User: The target is a DUF6221 family protein from Streptomyces: MNQPTNTQGENILAYLDRVISEREKSAQEACDGGEGRWHSGWREDYFACPDDDPEDGESIGAGVSDERDSTVVYDEGRPSKAQSIHIALNDPDSVLRRCAADRKMIGLMVTETSETGGQPLASRLLRHLAEGYGWTEDGR

The starting binder is a nanobody: QVQLQESGGGLVQAGGSLRLSCAASGSILRHAVVGWYRQAPGKQREFVAISFGPATDYAGSVKGRFTISRDNAKNTVYLQMNSLEPEDTAVYYCNVYTNDNDYWGQGTQVTVSA

The predicted pose of the binder on its target:
């Protein structure tokens, strides 16, 4: 799946609504009936196949599980410990909370600009927030 | 070009309810940030509520009593106001921001009597 990008001339607000909606939909579907709260499986009960070397902590295998202890991802030697931690920190619940907070910030930023006749700070904040969602000034 | 028309204001007793409507003359609510503001005599206009997609936010003084909503098919924004108090007396303004355009209605008076 390609990173979202804007097209030349696309309105920044329409872009943000579109790309945030894509993330919300993906996160909602990834909850898979649960709450979308994941954790790294760096525990004894996520043991790897018998061929893993116990002296090599990285070879035991790390996984990601949800709040119901159902496996989200696991394979021998994958994800790495660092990858499993990163995946769990960016679980569907975290994504949905960030998207909701970002939508509130966007609303307040454009609202404040309207009241004050185009405050330069609010416009800069909106563009920097949008850059985090892949916005570029040239639509690249 | 596009105009906003508020309605639903009036005089109401404390503890009562009102529903404000804001009709847009064109299809502008998709991807829009919509909001409500109010201005009491002698005071600055203050934020009441906003909505952007599924997200909503409210001023602390109205949270739990007021609800912003929209019907994109009808090009209409709503503000449901419950448990009204005299301090809610103000002219209420609808605001829609889309495509770098900023639309404001003329306002509708809400008066809450003790």
């Amino acid at each position: 799946m390609n990173q979202p990008t804007n097209t030349q001339g696309e309105n920044i607000l329409a872009y943000l609504d579109r790309v945030i909606s894509e993330r919300e939909k993906s996160a909602q579907e990834a909850c898979d009936g649960g709450e979308g709260r994941w954790h790294s499986g760096w525990r004894e009960d996520y043991f790897a196949c018998p061929d893993d070397d116990p002296e090599d902590g990285e070879s035991i295998g790390a996984g990601v599980s949800d709040e119901r202890d159902s496996t989200v991802v696991y394979d021998e030697g994958r994800p790495s410990k660092a990858q499993s931690i990163h995946i769990a920190l960016n679980d569907p619940d975290s994504v949905l909370r960030r998207c909701a907070a970002d939508r509130k910030m966007i609303g307040l930023m454009v609202t404040e600009t309207s009241e004050t006749g185009g405050q330069p700070l609010a416009s800069r904040l909106l563009r920097h927030l949008a850059e985090g969602y892949g916005w570029t000034e040239d639509g690249r | 070009q596009v105009q906003l028309q508020e309605s639903g204001g009036g005089l109401v007793q404390a503890g009562g309810s009102l529903r404000l409507s804001c009709a847009a003359s064109g299809s502008i609510l998709r991807h829009a940030v919509v909001g409500w503001y109010r201005q009491a005599p002698g005071k600055q206009r203050e934020f009441v509520a906003i909505s952007f997609g599924p997200a909503t936010d409210y001023a602390g003084s109205v949270k739990g009593r007021f609800t912003i909503s929209r019907d994109n098919a009808k090009n209409t924004v709503y503000l449901q106001m419950n448990s009204l108090e005299p301090e809610d007396t103000a002219v209420y303004y609808c605001n829609v921001y889309t495509n770098d355009n900023d639309y404001w209605g003329q306002g509708t008076q809400v008066t809450v009597s003790a």

Where do they meet?

Reply: The nanobody lies across helical parts of the target, around L13, A14 and D17 and from R103 to S114, and reaches loop residue N11. Numbering is sequential along each chain, with no antibody scheme. All structures and binding effects here are computed predictions, not experimental findings. Each step mutates the template, the best binder so far.

User: Binder F52, in CDR2, rests against target L13, D17, R103 and I106. Is F52Y predicted to bind more strongly?

Reply: No, it appears to bind more weakly, and its position on the target becomes uncertain. The added hydroxyl may be hard to bury among the largely nonpolar groups around the ring.

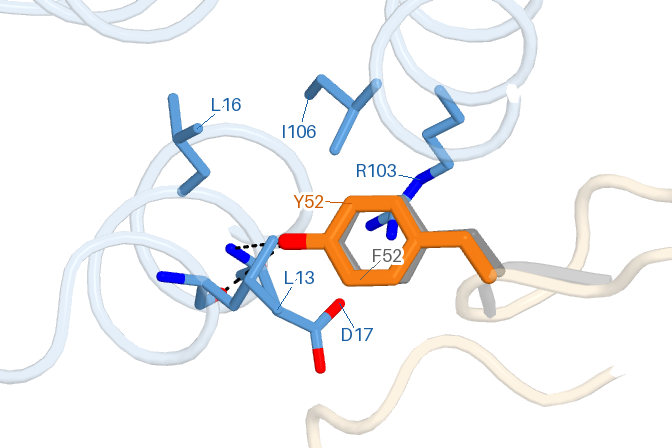
F52Y near target L13, D17, R103 and I106, with the old side chain gray, the new one orange and target residues blue. Dashes in these pictures mark polar contacts in a single prediction; only those that persist from model to model count as bonds in the text.

User: Binder Y97, in CDR3, leans on target L13 and V110. Rate Y97E: helps, hurts or neutral?

Reply: It hurts predicted binding badly, leaving no dependable binding arrangement. Glutamate probably brings an unpaired charge to a hydrophobic patch that the ring covered.

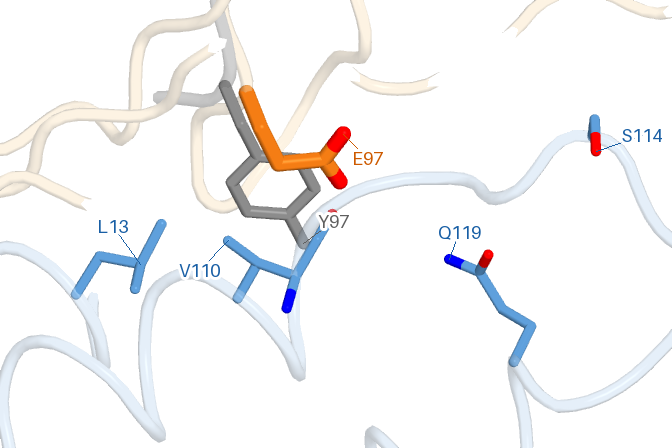
Y97E with target L13, V110, S114 and Q119.

User: Binder A55, in CDR2, sits against target R103. Predict the direction in which A55Y shifts affinity.

Reply: Downward; affinity likely drops sharply. With no reliable complex to inspect, one guess is that a ring is too bulky where a methyl group fits.

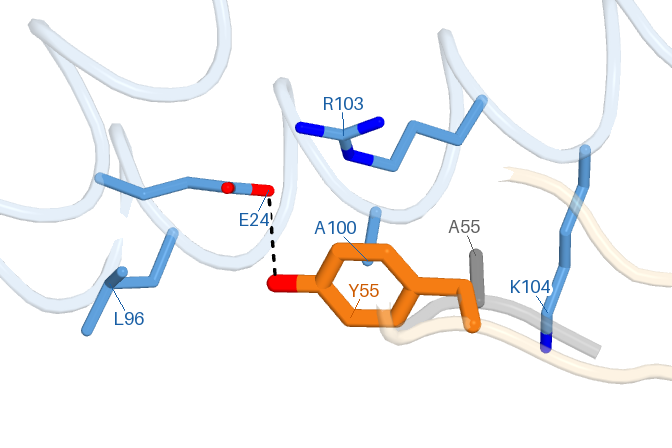
A55Y with target A100, R103 and K104.

User: Binder A32, in CDR1, only grazes target L13, while A55 meets target R103 and Y97 meets target L13 and V110. Is A32I/A55Q/Y97F expected to outperform the template?

Reply: No, it is predicted to underperform by a wide margin, with no settled placement. Phenylalanine keeps the ring, so crowding at 32 or 55 is plausible, but no mutation can be singled out.

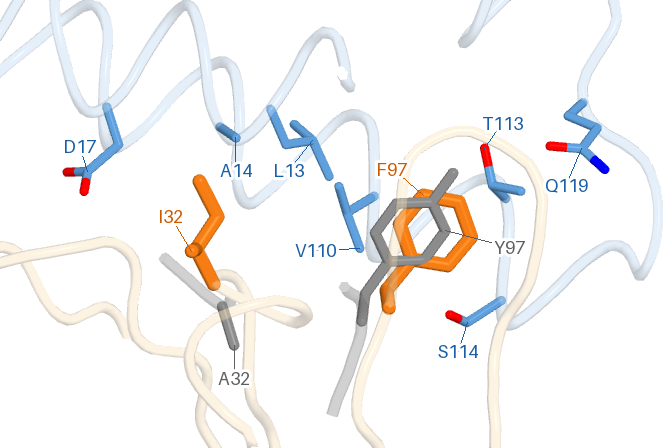
Y97F and A32I with target L13, A14, V110 and Q119.

User: Binder H31, in CDR1, touches target A14 and hydrogen-bonds to target D17. Binder D102, in CDR3, hydrogen-bonds to target S114, and F52 lies between target L13 and I106. Tell me whether H31Y/F52G/D102T gains or loses predicted affinity.

Reply: It loses a great deal, and its docking is unresolved. Glycine removes the ring at 52 while two hydrogen-bonding side chains change, so several losses may add up.

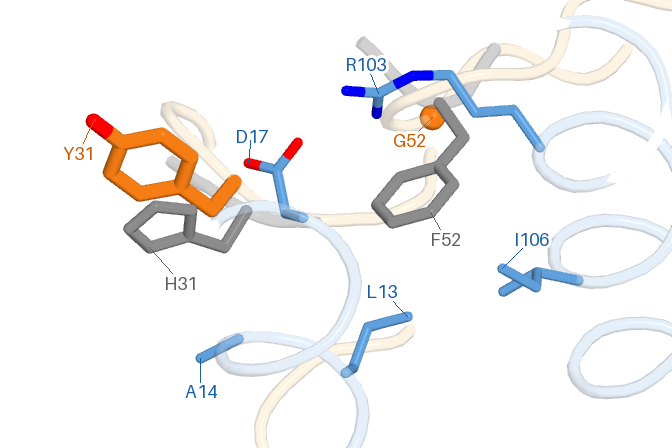
H31Y and F52G, overlaid on the template's pose, with target L13, A14, D17, R103 and I106.

User: Binder A32 just brushes target L13. True or false: A32L would boost predicted affinity.

Reply: False; it falls steeply, and no convincing complex forms. So slight a contact doesn't explain this. A larger side chain may distort CDR1, shifting its neighbors H31 and V33.

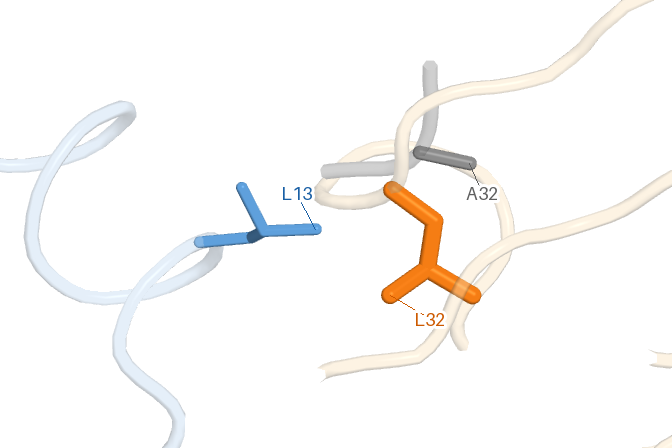
A32L with target L13.

User: In CDR2, binder G53 and D57 lightly touch target R103 and L108, respectively, and Y97 covers target L13 and V110. Is G53R/D57L/Y97L predicted to bind more strongly?

Reply: No, it appears far weaker, with no trustworthy pose. Arginine might repel target R103, or leucine might cover less than the ring at 97, but the effects can't be separated.

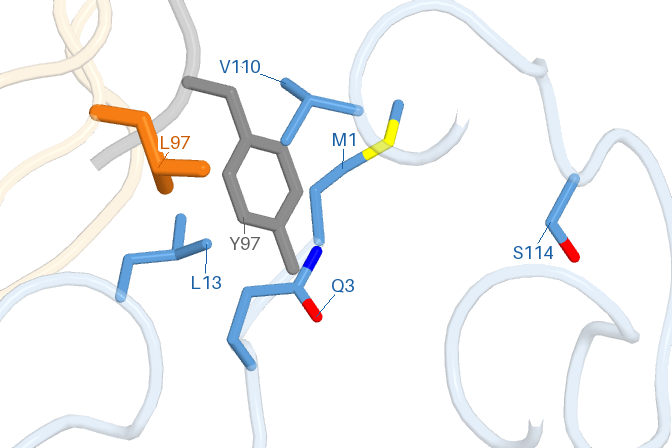
Y97L with target L13, V110 and S114.

User: Binder P54, in CDR2, contacts target R103, Y97 contacts target L13 and V110, and N99, in CDR3, skims target N11. Rate P54R/Y97R/N99Q: helps, hurts or neutral?

Reply: It hurts predicted binding, and the new contacts are uncertain. One arginine would face a like charge and the other a nonpolar patch; either could contribute.

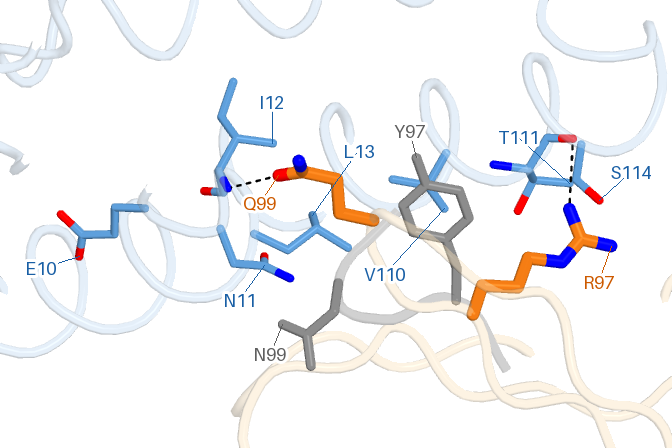
Y97R and N99Q with target N11, I12, L13 and V110.

User: Binder F52 and Y97 both press on target L13, among other residues, and T98, in CDR3, only just reaches it. Which way should F52R/Y97D/T98Q shift affinity?

Reply: Downward; affinity likely drops a long way, and the binder finds no clear seat. Trading two rings for charges probably strips away hydrophobic contact, though each mutation's share is unknown.

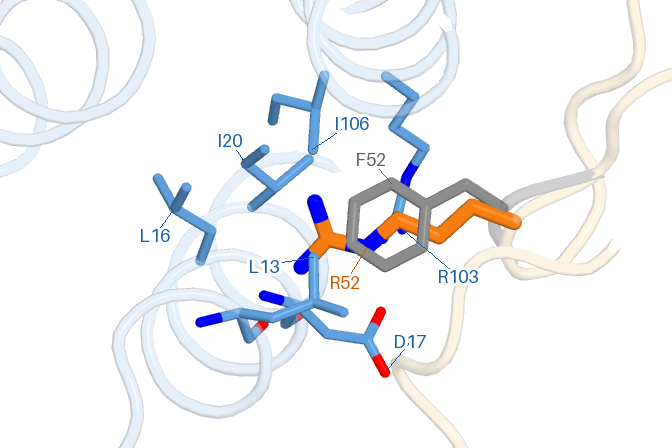
F52R, overlaid on the template's pose, with target L13, D17, R103 and I106.

User: Binder I50, in CDR2, lies over target G107 and L108, with P54 and A55 against target R103. Is I50Y/P54W/A55Q expected to outperform the template?

Reply: No, it is predicted to underperform badly, with no well-defined interface. Three larger side chains may together keep CDR2 from settling against the helix.

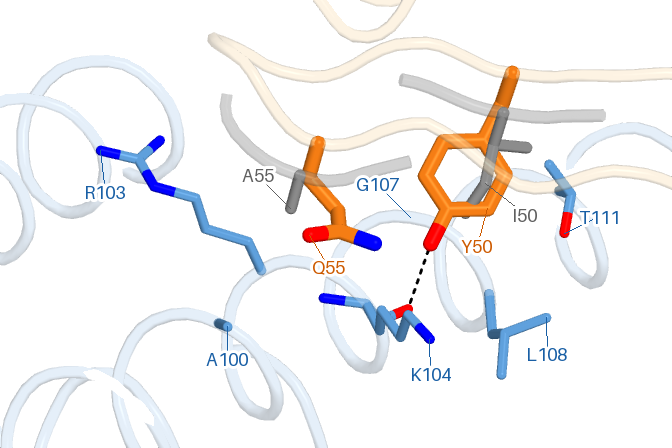
I50Y and A55Q with target R103, K104, G107 and L108.

User: Back to binder F52, amid target L13, D17, R103 and I106. Does F52L gain or lose predicted affinity?

Reply: It loses heavily, and its pose can't be trusted. Leucine is hydrophobic too, so the size and flat shape of phenylalanine seem to matter.

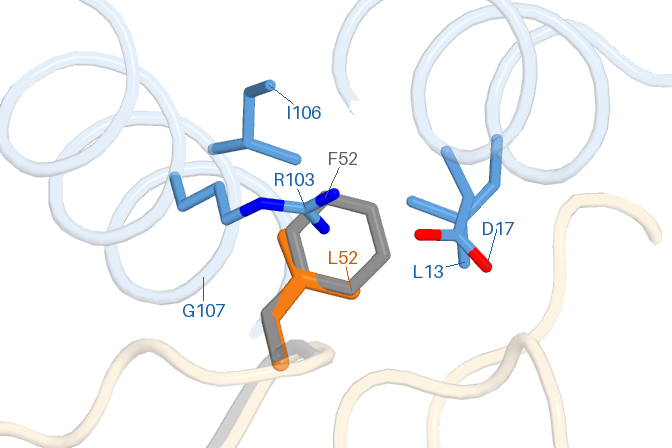
F52L, overlaid on the template's pose, with target L13, D17, R103 and I106.

User: Binder H31 sits by target A14 and hydrogen-bonds to target D17. True or false: H31V would boost predicted affinity.

Reply: False; it goes down, and the docking becomes doubtful. Valine's side chain cannot hydrogen-bond, which probably leaves target D17 without its partner.

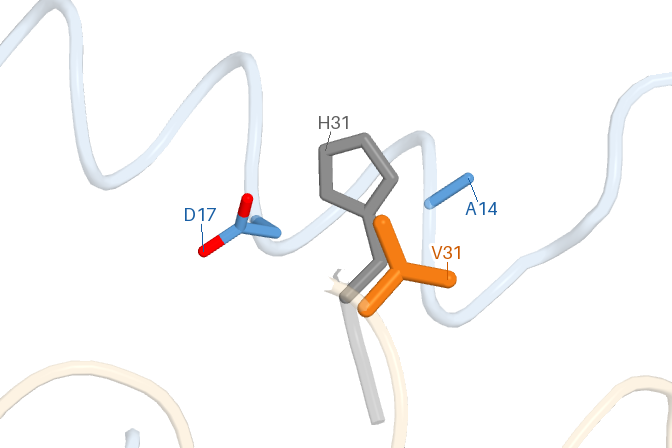
H31V with target A14 and D17.

User: Binder F52 touches charged target residues, D17 and R103, as well as L13 and I106. Is F52E predicted to bind more strongly?

Reply: No, it appears much weaker, with no credible pose. Any attraction to target R103 is probably outweighed by the lost ring and repulsion from target D17.

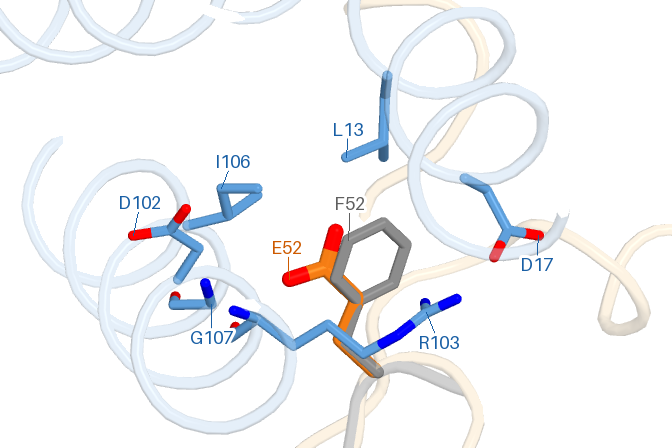
F52E, overlaid on the template's pose, with target L13, D17, R103 and I106.

User: Binder N99 makes only glancing contact with target N11. Rate N99Y: helps, hurts or neutral?

Reply: It helps predicted binding greatly and becomes the template. Y99 nestles against target Q3, N11, I12, L13 and L126. Elsewhere, the binder's T98 backbone gains a hydrogen bond to target N11, and framework F47 meets target T111, while framework Y37 loses its hydrogen bond to that threonine. The ring likely buries hydrophobic surface that asparagine left unused.

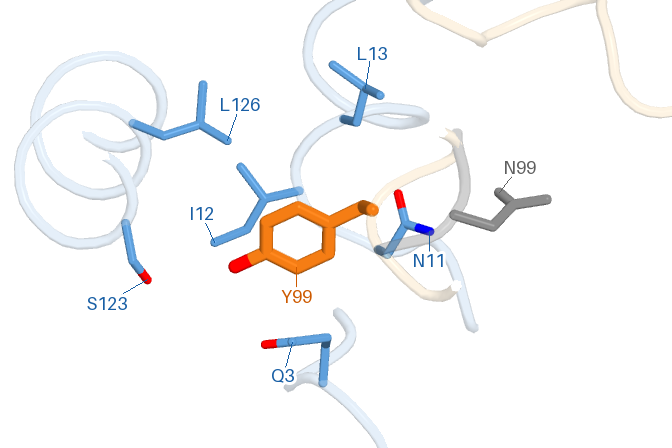
N99Y with target Q3, N11, I12, L13 and L126.

User: In this template, binder I50 touches target G107 and T111. Predict the direction in which I50K shifts affinity.

Reply: Neither direction; affinity is likely about the same, so the template stays. K50 still lies against target G107 and hydrogen-bonds to its backbone and to target T111. Those bonds may just repay the cost of shielding a charge from water.

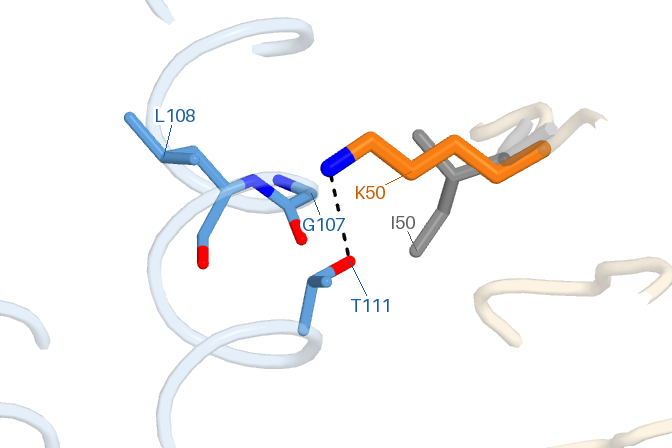
I50K with target G107, L108 and T111.

User: Binder R30, in CDR1, grazes target D17, I50 meets target G107 and T111, and G53 brushes target R103. Is R30E/I50V/G53F expected to outperform the template?

Reply: Yes, it is predicted to outperform, and all three mutations carry forward. E30 has no lasting target contact, V50 keeps only target G107, and the F53 backbone hydrogen-bonds to target R103. Binder F47 and D57 now rest on target L108, and binder A55 on target K104. CDR2 may be settling more snugly, but no single mutation can take the credit.

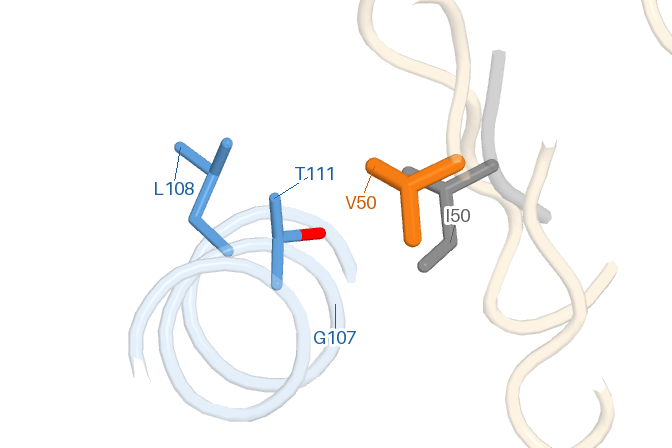
I50V with target G107, L108 and T111.

User: Binder L29, in CDR1, has no consistent target contact. H31 touches target A14 and bonds to target D17, and the T98 backbone bonds to target N11. Does L29F/H31V/T98W gain or lose predicted affinity?

Reply: It loses a lot, and its placement is unclear. H31V was unfavorable alone in the starting binder, and the two new rings might also disturb their loops.

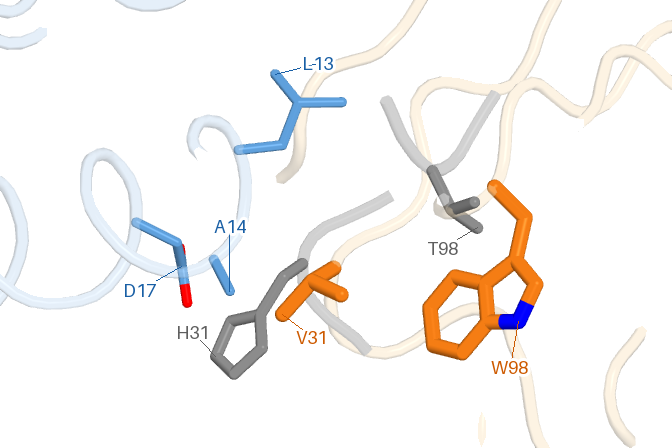
H31V and T98W with target L13, A14 and D17.

User: Binder V33, in CDR1, contacts target L13, G107 and V110, and T56, in CDR2, skims target K104. Y97 covers target L13 and V110 and now hydrogen-bonds to target Q119. True or false: V33I/T56P/Y97I would boost predicted affinity.

Reply: False; it falls sharply, with no reliable arrangement. Isoleucine at 97 gives up the ring and hydroxyl, though crowding at 33 or a proline-constrained loop could also be responsible.

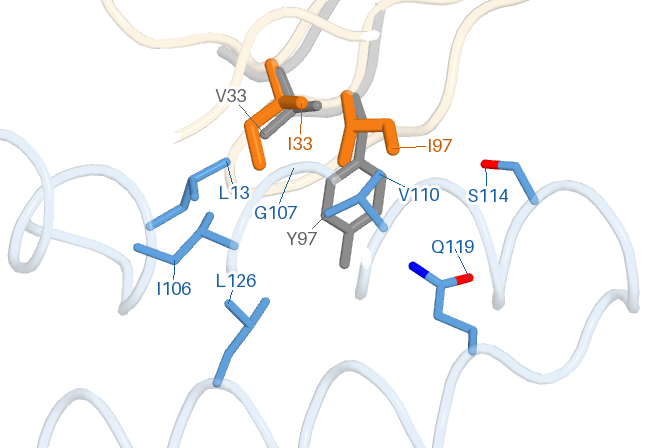
V33I and Y97I, overlaid on the template's pose, with target L13, G107, V110 and Q119.

User: Which design is best overall, and what does this target want?

Reply: The best carries R30E/I50V/G53F/N99Y and is predicted to bind far better than the start, with moderate confidence in its interface. Its sequence is: QVQLQESGGGLVQAGGSLRLSCAASGSILEHAVVGWYRQAPGKQREFVAVSFFPATDYAGSVKGRFTISRDNAKNTVYLQMNSLEPEDTAVYYCNVYTYDNDYWGQGTQVTVSA

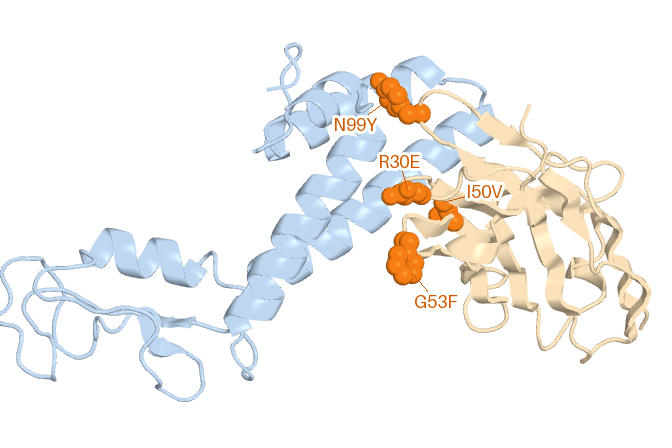
The whole final complex, with the target pale blue, the binder pale orange and side chains that differ from the start as orange spheres.

The predictions favor aromatic rings around target L13. These are binder F52, which also reaches target D17, R103 and I106; Y97, over target V110; and Y99, which extends to target I12 and L126 and gives the clearest gain from one mutation. Binder V33 adds nonpolar contact between target L13, G107 and V110.

Around that core, they favor histidine at binder 31 to hydrogen-bond with target D17, and alanine at 32 and 55. Binder T98 and D100 hydrogen-bond to target N11, though their value isn't tested separately. Position 50 tolerates isoleucine or lysine, while V50, E30 and F53 are supported only as a group.

They argue against replacing F52, even with tyrosine or leucine, putting a negative charge at 97, swapping H31 for valine, or adding bulk at 32 or 55.